The target was a curlin from Hyphomicrobiales, a relative of the proteins that form bacterial curli fibers. Its site consisted of a group of strands rich in aromatic residues, together with a neighboring helix and nearby loops.

Target sequence: MTSRITNTMMAALAAALIASTALPDPASAGGSVSFSHTPSSDRSVRALRAGLQFYSLYKGLKNGANIRQRGWNNAAGIAQYGSGNQGIIRQKGSGHSATLRQTGKENAYGIFQFGKNTSANVSQYGNGQAGTTFQFGW

The starting design, a 71-residue minibinder: MKKQEVYIAYSKKEYEKYKNEYLKETKNKEYKKPEYYFDDDPKMFIENGYLYIFGWFKELGFGFAVRVKLD

Structure prediction before any mutation:
Amino acid sequence: MTSRITNTMMAALAAALIASTALPDPASAGGSVSFSHTPSSDRSVRALRAGLQFYSLYKGLKNGANIRQRGWNNAAGIAQYGSGNQGIIRQKGSGHSATLRQTGKENAYGIFQFGKNTSANVSQYGNGQAGTTFQFGW
Amino acid sequence: MKKQEVYIAYSKKEYEKYKNEYLKETKNKEYKKPEYYFDDDPKMFIENGYLYIFGWFKELGFGFAVRVKLD
């Protein structure tokens, strides 16, 4: 059983995170934990979207597609179809893989990966939506 | 217990509540890293066979407290 917490990002009206895993000890083999957050109210969605924009600008990242990698063997890609979308992928460590596809207008998403060997594939469809995925691997 | 426990907090008060519930059973009873801004990573540590991950991200309007059993 994987060590993953997942929310549905499409027009989801509630965020429920369920963690599961078969974890080895940290000295012997890897494991991971993953969770996503998609706000449930219009106000919370707008707030998260604004927060992701501010986060990008403060870190010196431009509007649009921003990928930031620290470490080695990290792979990331952002595809945006439409206008005003903000995509952020931040990878720190090694062996991470992330793809983000955004379709529509004024959407915002951030994928944040830490440690080792995490993998995320996120598709966001709509207008004015916001979400994040956090992953930690070892 | 579950192998992984994840709490999402939508206020600093909620975050501190979830964080402190996990910290009661650790040597780090008063973990004082208040919040993560901009370039900070979530803080992680291992104790008593558990991995703990805490982060409050003011700019994103939420935080999380995570405990993972590392058997």

Every structure and every effect on binding described here came from computation, not measurement. Each trial mutated the best design so far, the incumbent, and was compared with it. Mutations were carried forward only when a variant became the new incumbent.

Trial 1 combined P42I and L51V. The binder's Pro42, on strand 3, lay against the target's Phe114 and Phe136, and Leu51, on strand 4, touched target Trp138. The pair was predicted to stabilize the complex and gave a new incumbent. Both positions kept their partners, but the pose shifted: binder Tyr10 reached target Ser44 and Ala47, binder Phe38 met target Phe114, and binder Asp41 lost its salt bridges. Isoleucine may have suited a strand better than proline, although neither mutation was tested alone.

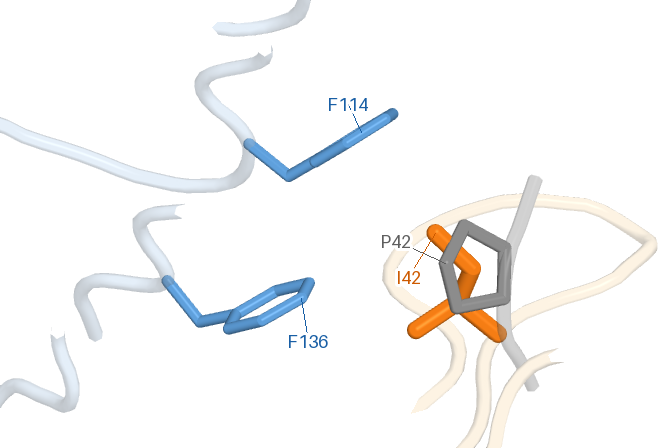
P42I beside target Phe114 and Phe136, with the old side chain in gray, the new one in orange and target residues in blue. Each close-up shows one of several predicted models, with close polar atoms joined by dashes; the text counts only contacts that most of the models share.

Trial 2 paired E59K with F64M. The binder's loop residue Glu59 rested on target Tyr55 and Tyr58, while Phe64, on strand 5, sat among target Phe35, Phe134 and Phe136. Together they were predicted to destabilize the complex severely. No reliable pose emerged, and either the charge reversal or the lost ring could have been responsible.

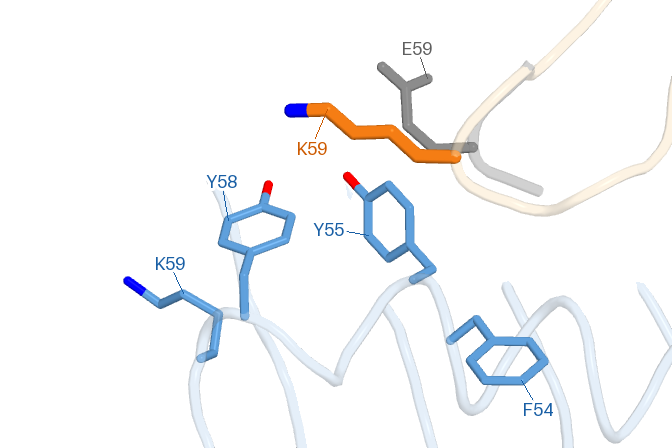
E59K with target Phe54, Tyr55, Tyr58 and Lys59.

In trial 3, Q4Y replaced a strand 1 glutamine that hydrogen-bonded to the backbone of target Ser34. It was predicted to destabilize the complex. Tyrosine kept that bond and added contacts with target Ala15 and Val33 as the pose moved, so the contacts alone did not explain the loss.

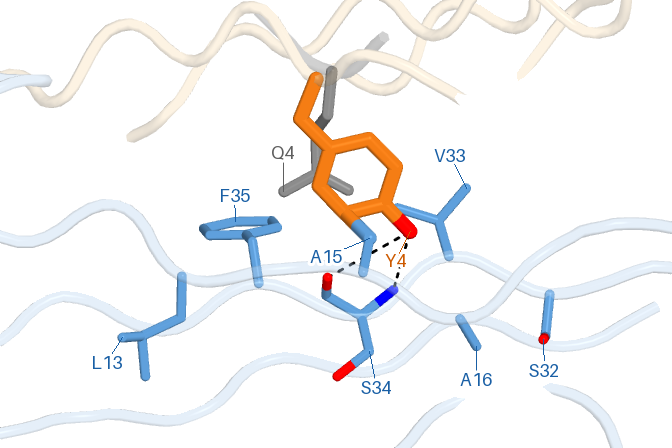
Q4Y near target Ala15, Val33 and Ser34, with the old binder laid onto the new pose.

Trial 4 made F38Y and E59A. Binder Phe38, on strand 2, touched target Phe114, Gly115, Phe136 and Trp138, and Glu59 leaned on target Tyr55 and Tyr58. The prediction was a less stable complex. Ala59 kept its partners, while Tyr38 traded the Trp138 contact for a hydrogen bond to the backbone of target Gly137. That bond perhaps failed to repay the packing lost there and at binder Tyr10 and Phe62.

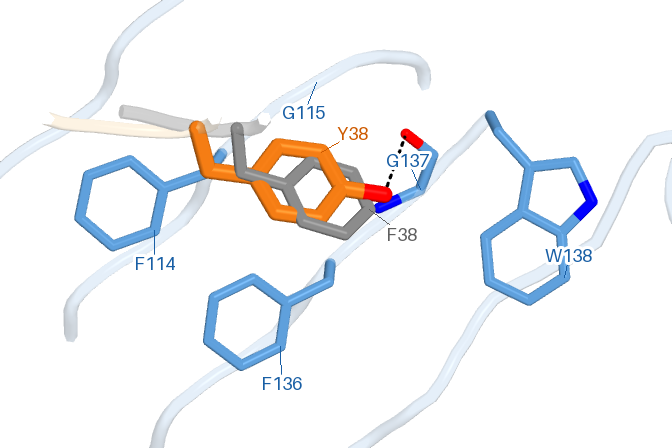
F38Y among target Phe114, Gly115, Phe136, Gly137 and Trp138.

Trial 5 changed two binder loops with Y10R and L60A. Tyr10 hydrogen-bonded to target His37 and lay along Ser44, Ala47 and Leu48 of the target helix, whose Leu52 and Tyr55 met binder Leu60. These mutations were predicted to destabilize the complex greatly, and the binder could not be placed with confidence. Giving up hydrophobic surface at two points along the helix was a plausible cause.

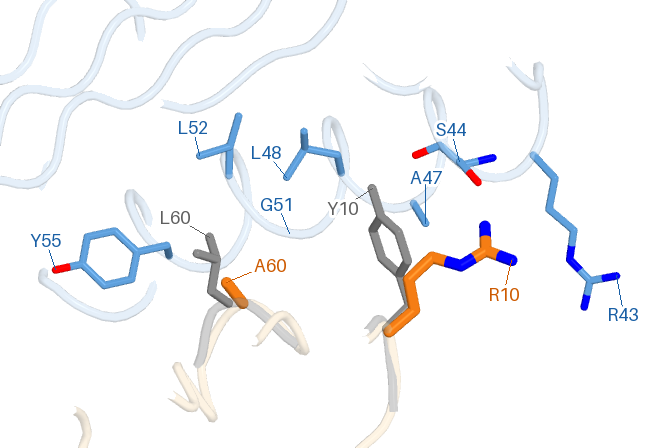
Y10R and L60A by target Ser44, Leu48, Leu52 and Tyr55, with the variant laid onto the earlier pose.

I42L and F57L came in trial 6. Binder Ile42 touched target Phe114 and Phe136, and Phe57, on strand 4, touched target Phe114 and Phe134. The combination was predicted to destabilize the complex. Leu42 kept both partners, but Leu57 kept only Phe134. The shifted pose also cost binder Tyr10 some helix contacts and binder Asp39 its salt bridge to target Lys92, which may have contributed.

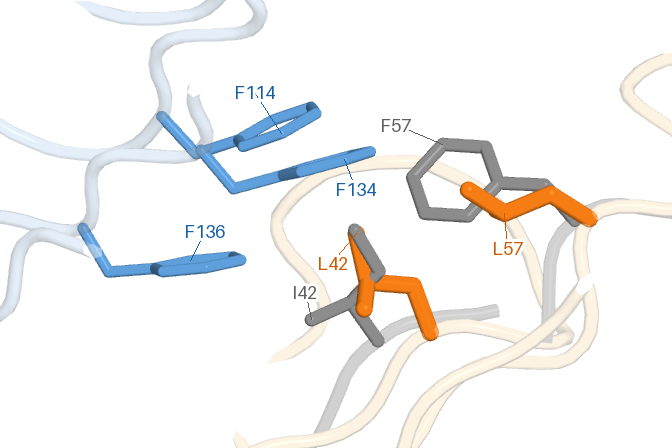
I42L and F57L against target Phe114, Phe134 and Phe136.

Trial 7, F64Y, added a hydroxyl to the binder ring surrounded by target Phe35, Phe134 and Phe136. This alone was predicted to destabilize the complex sharply, leaving no trustworthy pose. A buried hydroxyl gives up its water and needs a hydrogen-bond partner, which this phenylalanine cluster probably could not supply.

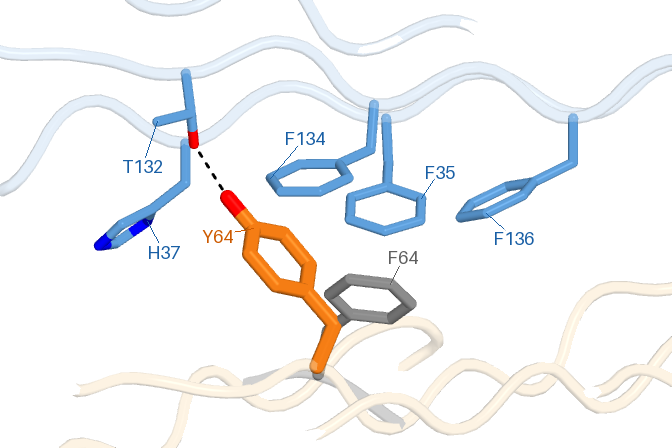
F64Y with target Phe35, His37, Thr132, Phe134 and Phe136.

In trial 8, V51I enlarged a binder side chain that touched target Trp138. Predicted stability was essentially unchanged, so the incumbent kept valine. Ile51 also reached target Val33 in a shifted pose, but the extra contact seemed to be worth little.

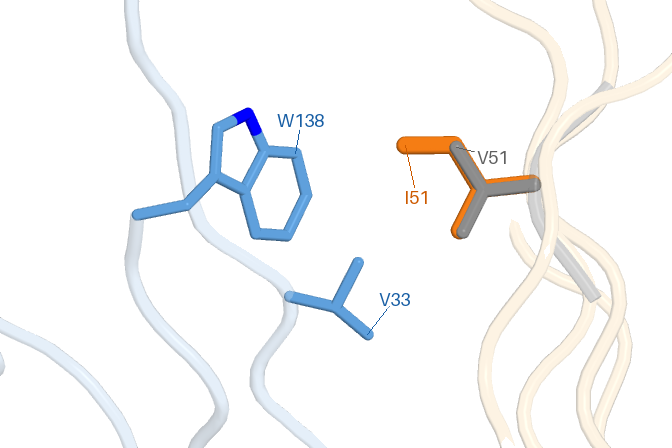
V51I near target Val33 and Trp138, with the old binder laid onto the new pose.

Trial 9 introduced I8K and I42E. Binder Ile8, on strand 1, contacted target His37, and Ile42 lay on target Phe114 and Phe136. A large destabilization was predicted, with no dependable pose. The likely reason was the cost of burying charges where hydrophobic side chains had been, though the share of each was unknown.

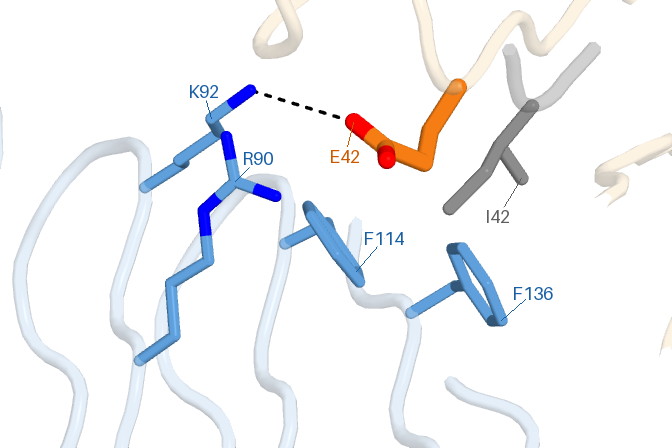
I42E with target Arg90, Lys92, Phe114 and Phe136.

Trial 10 tested F38I, at the binder ring that spanned target Phe114, Gly115, Phe136 and Trp138. The mutation was predicted to destabilize the complex. The pose moved, and Ile38 made none of that packing, only a backbone hydrogen bond to target Lys92. A short, branched side chain apparently could not cover the same patch.

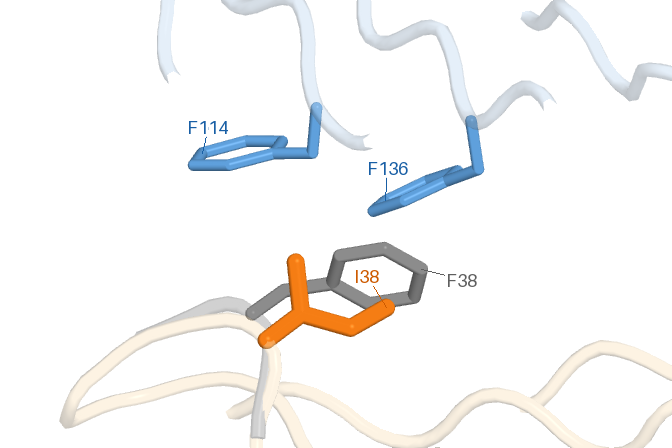
F38I near target Phe114 and Phe136, with the old binder laid onto the new pose.

Trial 11 joined Y36A to E59K. Binder Tyr36, on strand 2, only grazed target Gly115, whereas Glu59 lay against target Tyr55 and Tyr58. The complex was predicted to be much less stable, and its arrangement was uncertain. Sharing E59K with trial 2 cast suspicion on the lysine, perhaps repelled by the target's own Lys59, but neither trial isolated it.

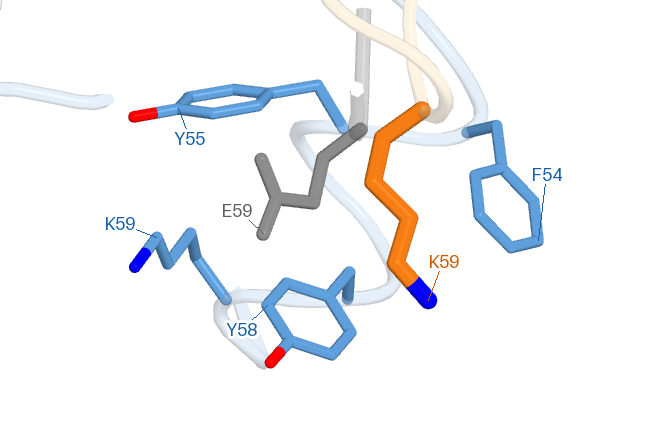
E59K alongside target Phe54, Tyr55, Tyr58 and Lys59.

In trial 12, I53K altered a strand 4 residue that contacted target Val33 and Phe136. It was predicted to destabilize the complex heavily. No convincing pose remained, presumably because the charged amine had landed in a nonpolar part of the interface.

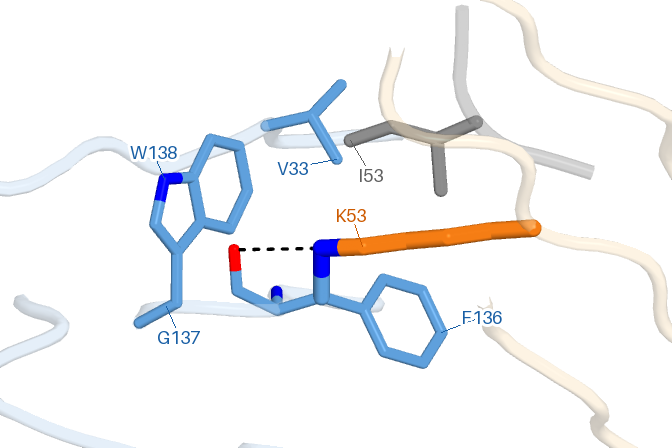
I53K with target Val33, Phe136, Gly137 and Trp138.

Trial 13 made Y10H, where the binder's tyrosine bonded to target His37 and touched target Ser44, Ala47 and Leu48. Histidine was predicted to destabilize the complex. It merely brushed His37, and binder Phe62 lost contact with target Leu48 and Thr132. The smaller ring seemed too short to bridge the target's strand and helix.

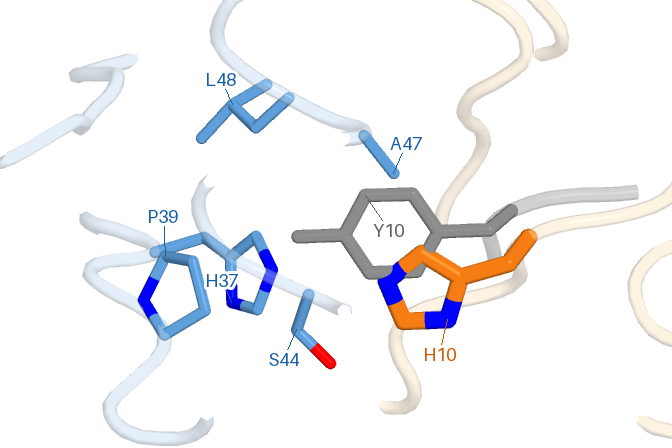
Y10H among target His37, Pro39, Ser44, Ala47 and Leu48.

Trial 14 was I42M, again at the binder position facing target Phe114 and Phe136. The swap was predicted to destabilize the complex drastically and yielded no credible pose. Hydrophobicity alone was evidently insufficient. Given the leucine and glutamate variants too, isoleucine's compact, beta-branched shape may have been what mattered.

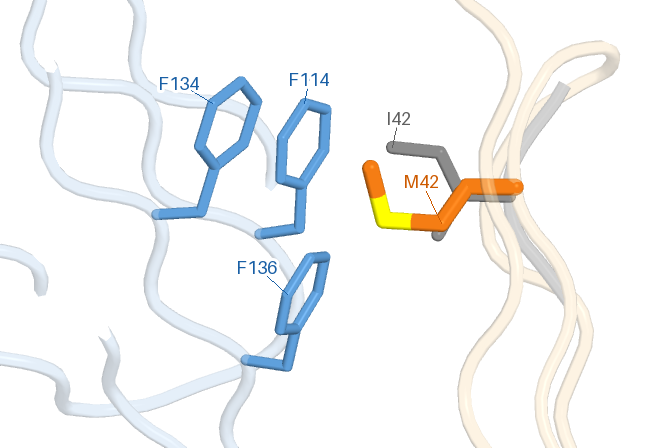
I42M by target Phe114, Phe134 and Phe136, with the variant laid onto the earlier pose.

With F64V, trial 15 returned to the binder ring among target Phe35, Phe134 and Phe136. A far less stable complex was predicted, with the binder's placement unresolved. Valine was probably too small, and alongside F64Y this suggested a need for a side chain both large and nonpolar.

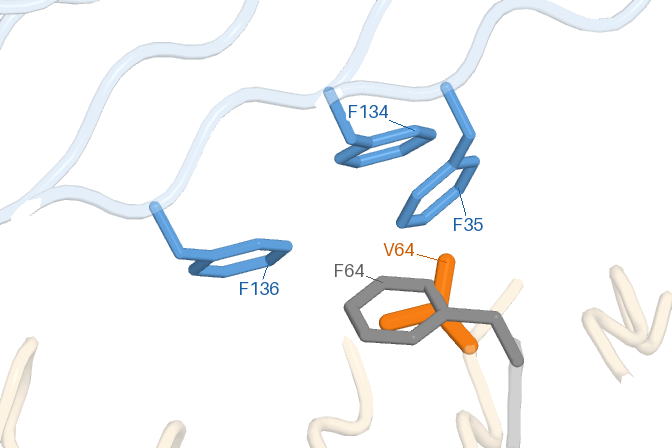
F64V facing target Phe35, Phe134 and Phe136.

Trial 16 applied F57M to the binder ring that touched target Phe114 and Phe134. It was predicted to stabilize the complex, and the variant became the incumbent. Met57 kept Phe134 and exchanged Phe114 for target Phe112. A flexible, unbranched chain may have fitted between these rings better than phenylalanine or the leucine of trial 6.

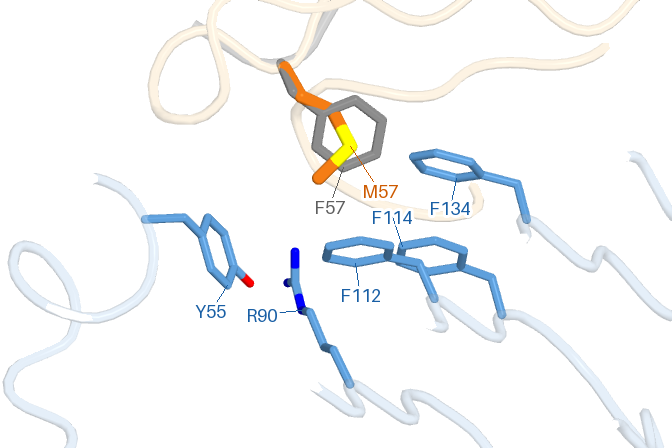
F57M with target Tyr55, Arg90, Phe112, Phe114 and Phe134.

Trial 17 combined I53V and E59Y. Binder Ile53 touched target Val33 and Phe136, and Glu59 now met target Phe54, Tyr55 and Tyr58. The pair was predicted to destabilize the complex strongly. Tyr59 added a hydrogen bond to target Tyr58, but Val53 lost Val33, and binder Tyr10 lost its packing on the target helix as the pose shifted. Those losses likely outweighed the new bond.

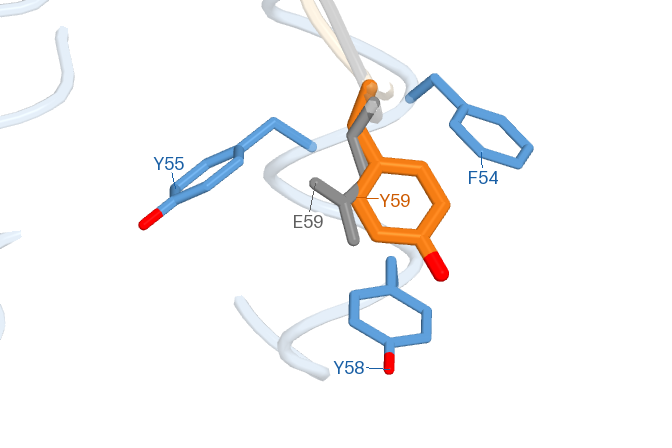
E59Y near target Phe54, Tyr55 and Tyr58, with the old binder laid onto the new pose.

Trial 18 brought Y36K and V68E. Binder Tyr36 had no consistent target contact, and Val68, on strand 5, touched target Val33. These mutations were predicted to stabilize the complex, and both entered the incumbent. Lys36 lay against target Trp138, while Glu68 only skimmed target Ser32 and Val33. Lysine can engage a tryptophan through its methylenes or a cation-pi interaction, a possible explanation, though neither mutation could be credited separately.

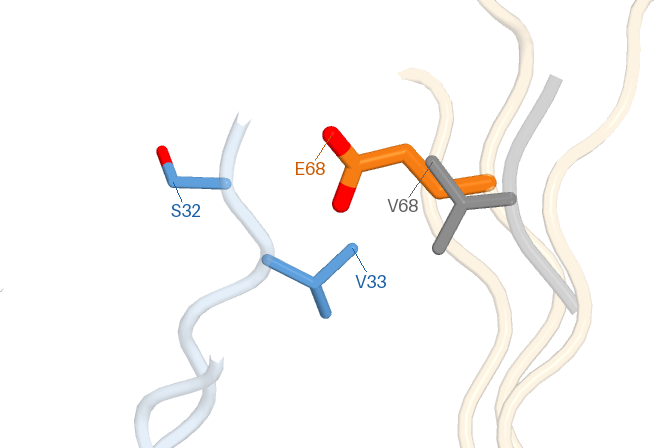
V68E next to target Ser32 and Val33.

Trial 19 made M57F and F64V. Binder Met57 by then touched only target Phe134, and Phe64 still met target Phe35, Phe134 and Phe136. The predicted destabilization was large. In the shifted pose, Phe57 kept Phe134, but Val64 reached only Phe35, suggesting an underfilled pocket. Both mutations ran against the preferences seen in trials 15 and 16.

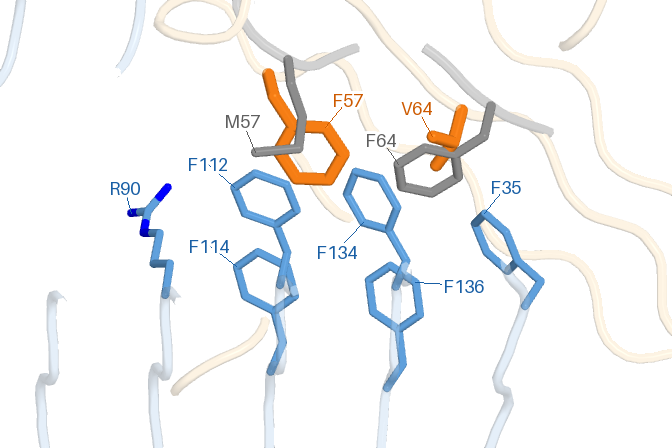
M57F and F64V among target Phe35, Phe112, Phe114, Phe134 and Phe136.

The best design overall came from trial 18. It carried Y36K, P42I, L51V, F57M and V68E, and was predicted to form a far more stable complex than the starting design, with a confidently modelled interface.

Final sequence: MKKQEVYIAYSKKEYEKYKNEYLKETKNKEYKKPEKYFDDDIKMFIENGYVYIFGWMKELGFGFAVREKLD

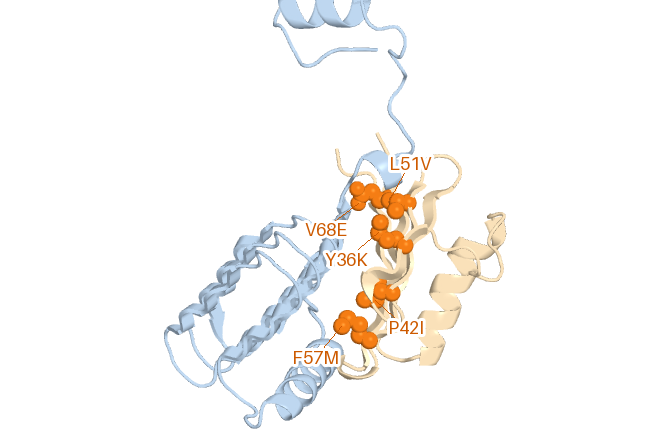
The whole final complex, with the target in pale blue, the binder in pale orange and side chains that differ from the start as orange spheres.

Above all, the predictions favored closely fitted nonpolar side chains over the target's aromatic strands. On the binder, that meant Phe64 against target Phe35, Phe134 and Phe136, Ile42 against target Phe114 and Phe136, Ile53 against target Val33 and Phe136, a broad Phe38 reaching target Trp138, and a flexible Met57 beside target Phe134. They also favored binder Tyr10, which linked target His37 to the helix. Binder Leu60 and Phe62 packed along that helix, and binder Asp39 paired with target Arg90 and Lys92, although none of the three was tested alone.

Charge was accepted at binder positions 36 and 68, changed together, and every variant that replaced binder Glu59 fared worse, though always with a second mutation. The predictions argued against charges in the hydrophobic center, a hydroxyl or a small side chain at binder position 64, and smaller residues at 10 and 38. They also gave reason not to treat hydrophobic residues as interchangeable, since methionine was favored at binder position 57 and strongly disfavored at 42.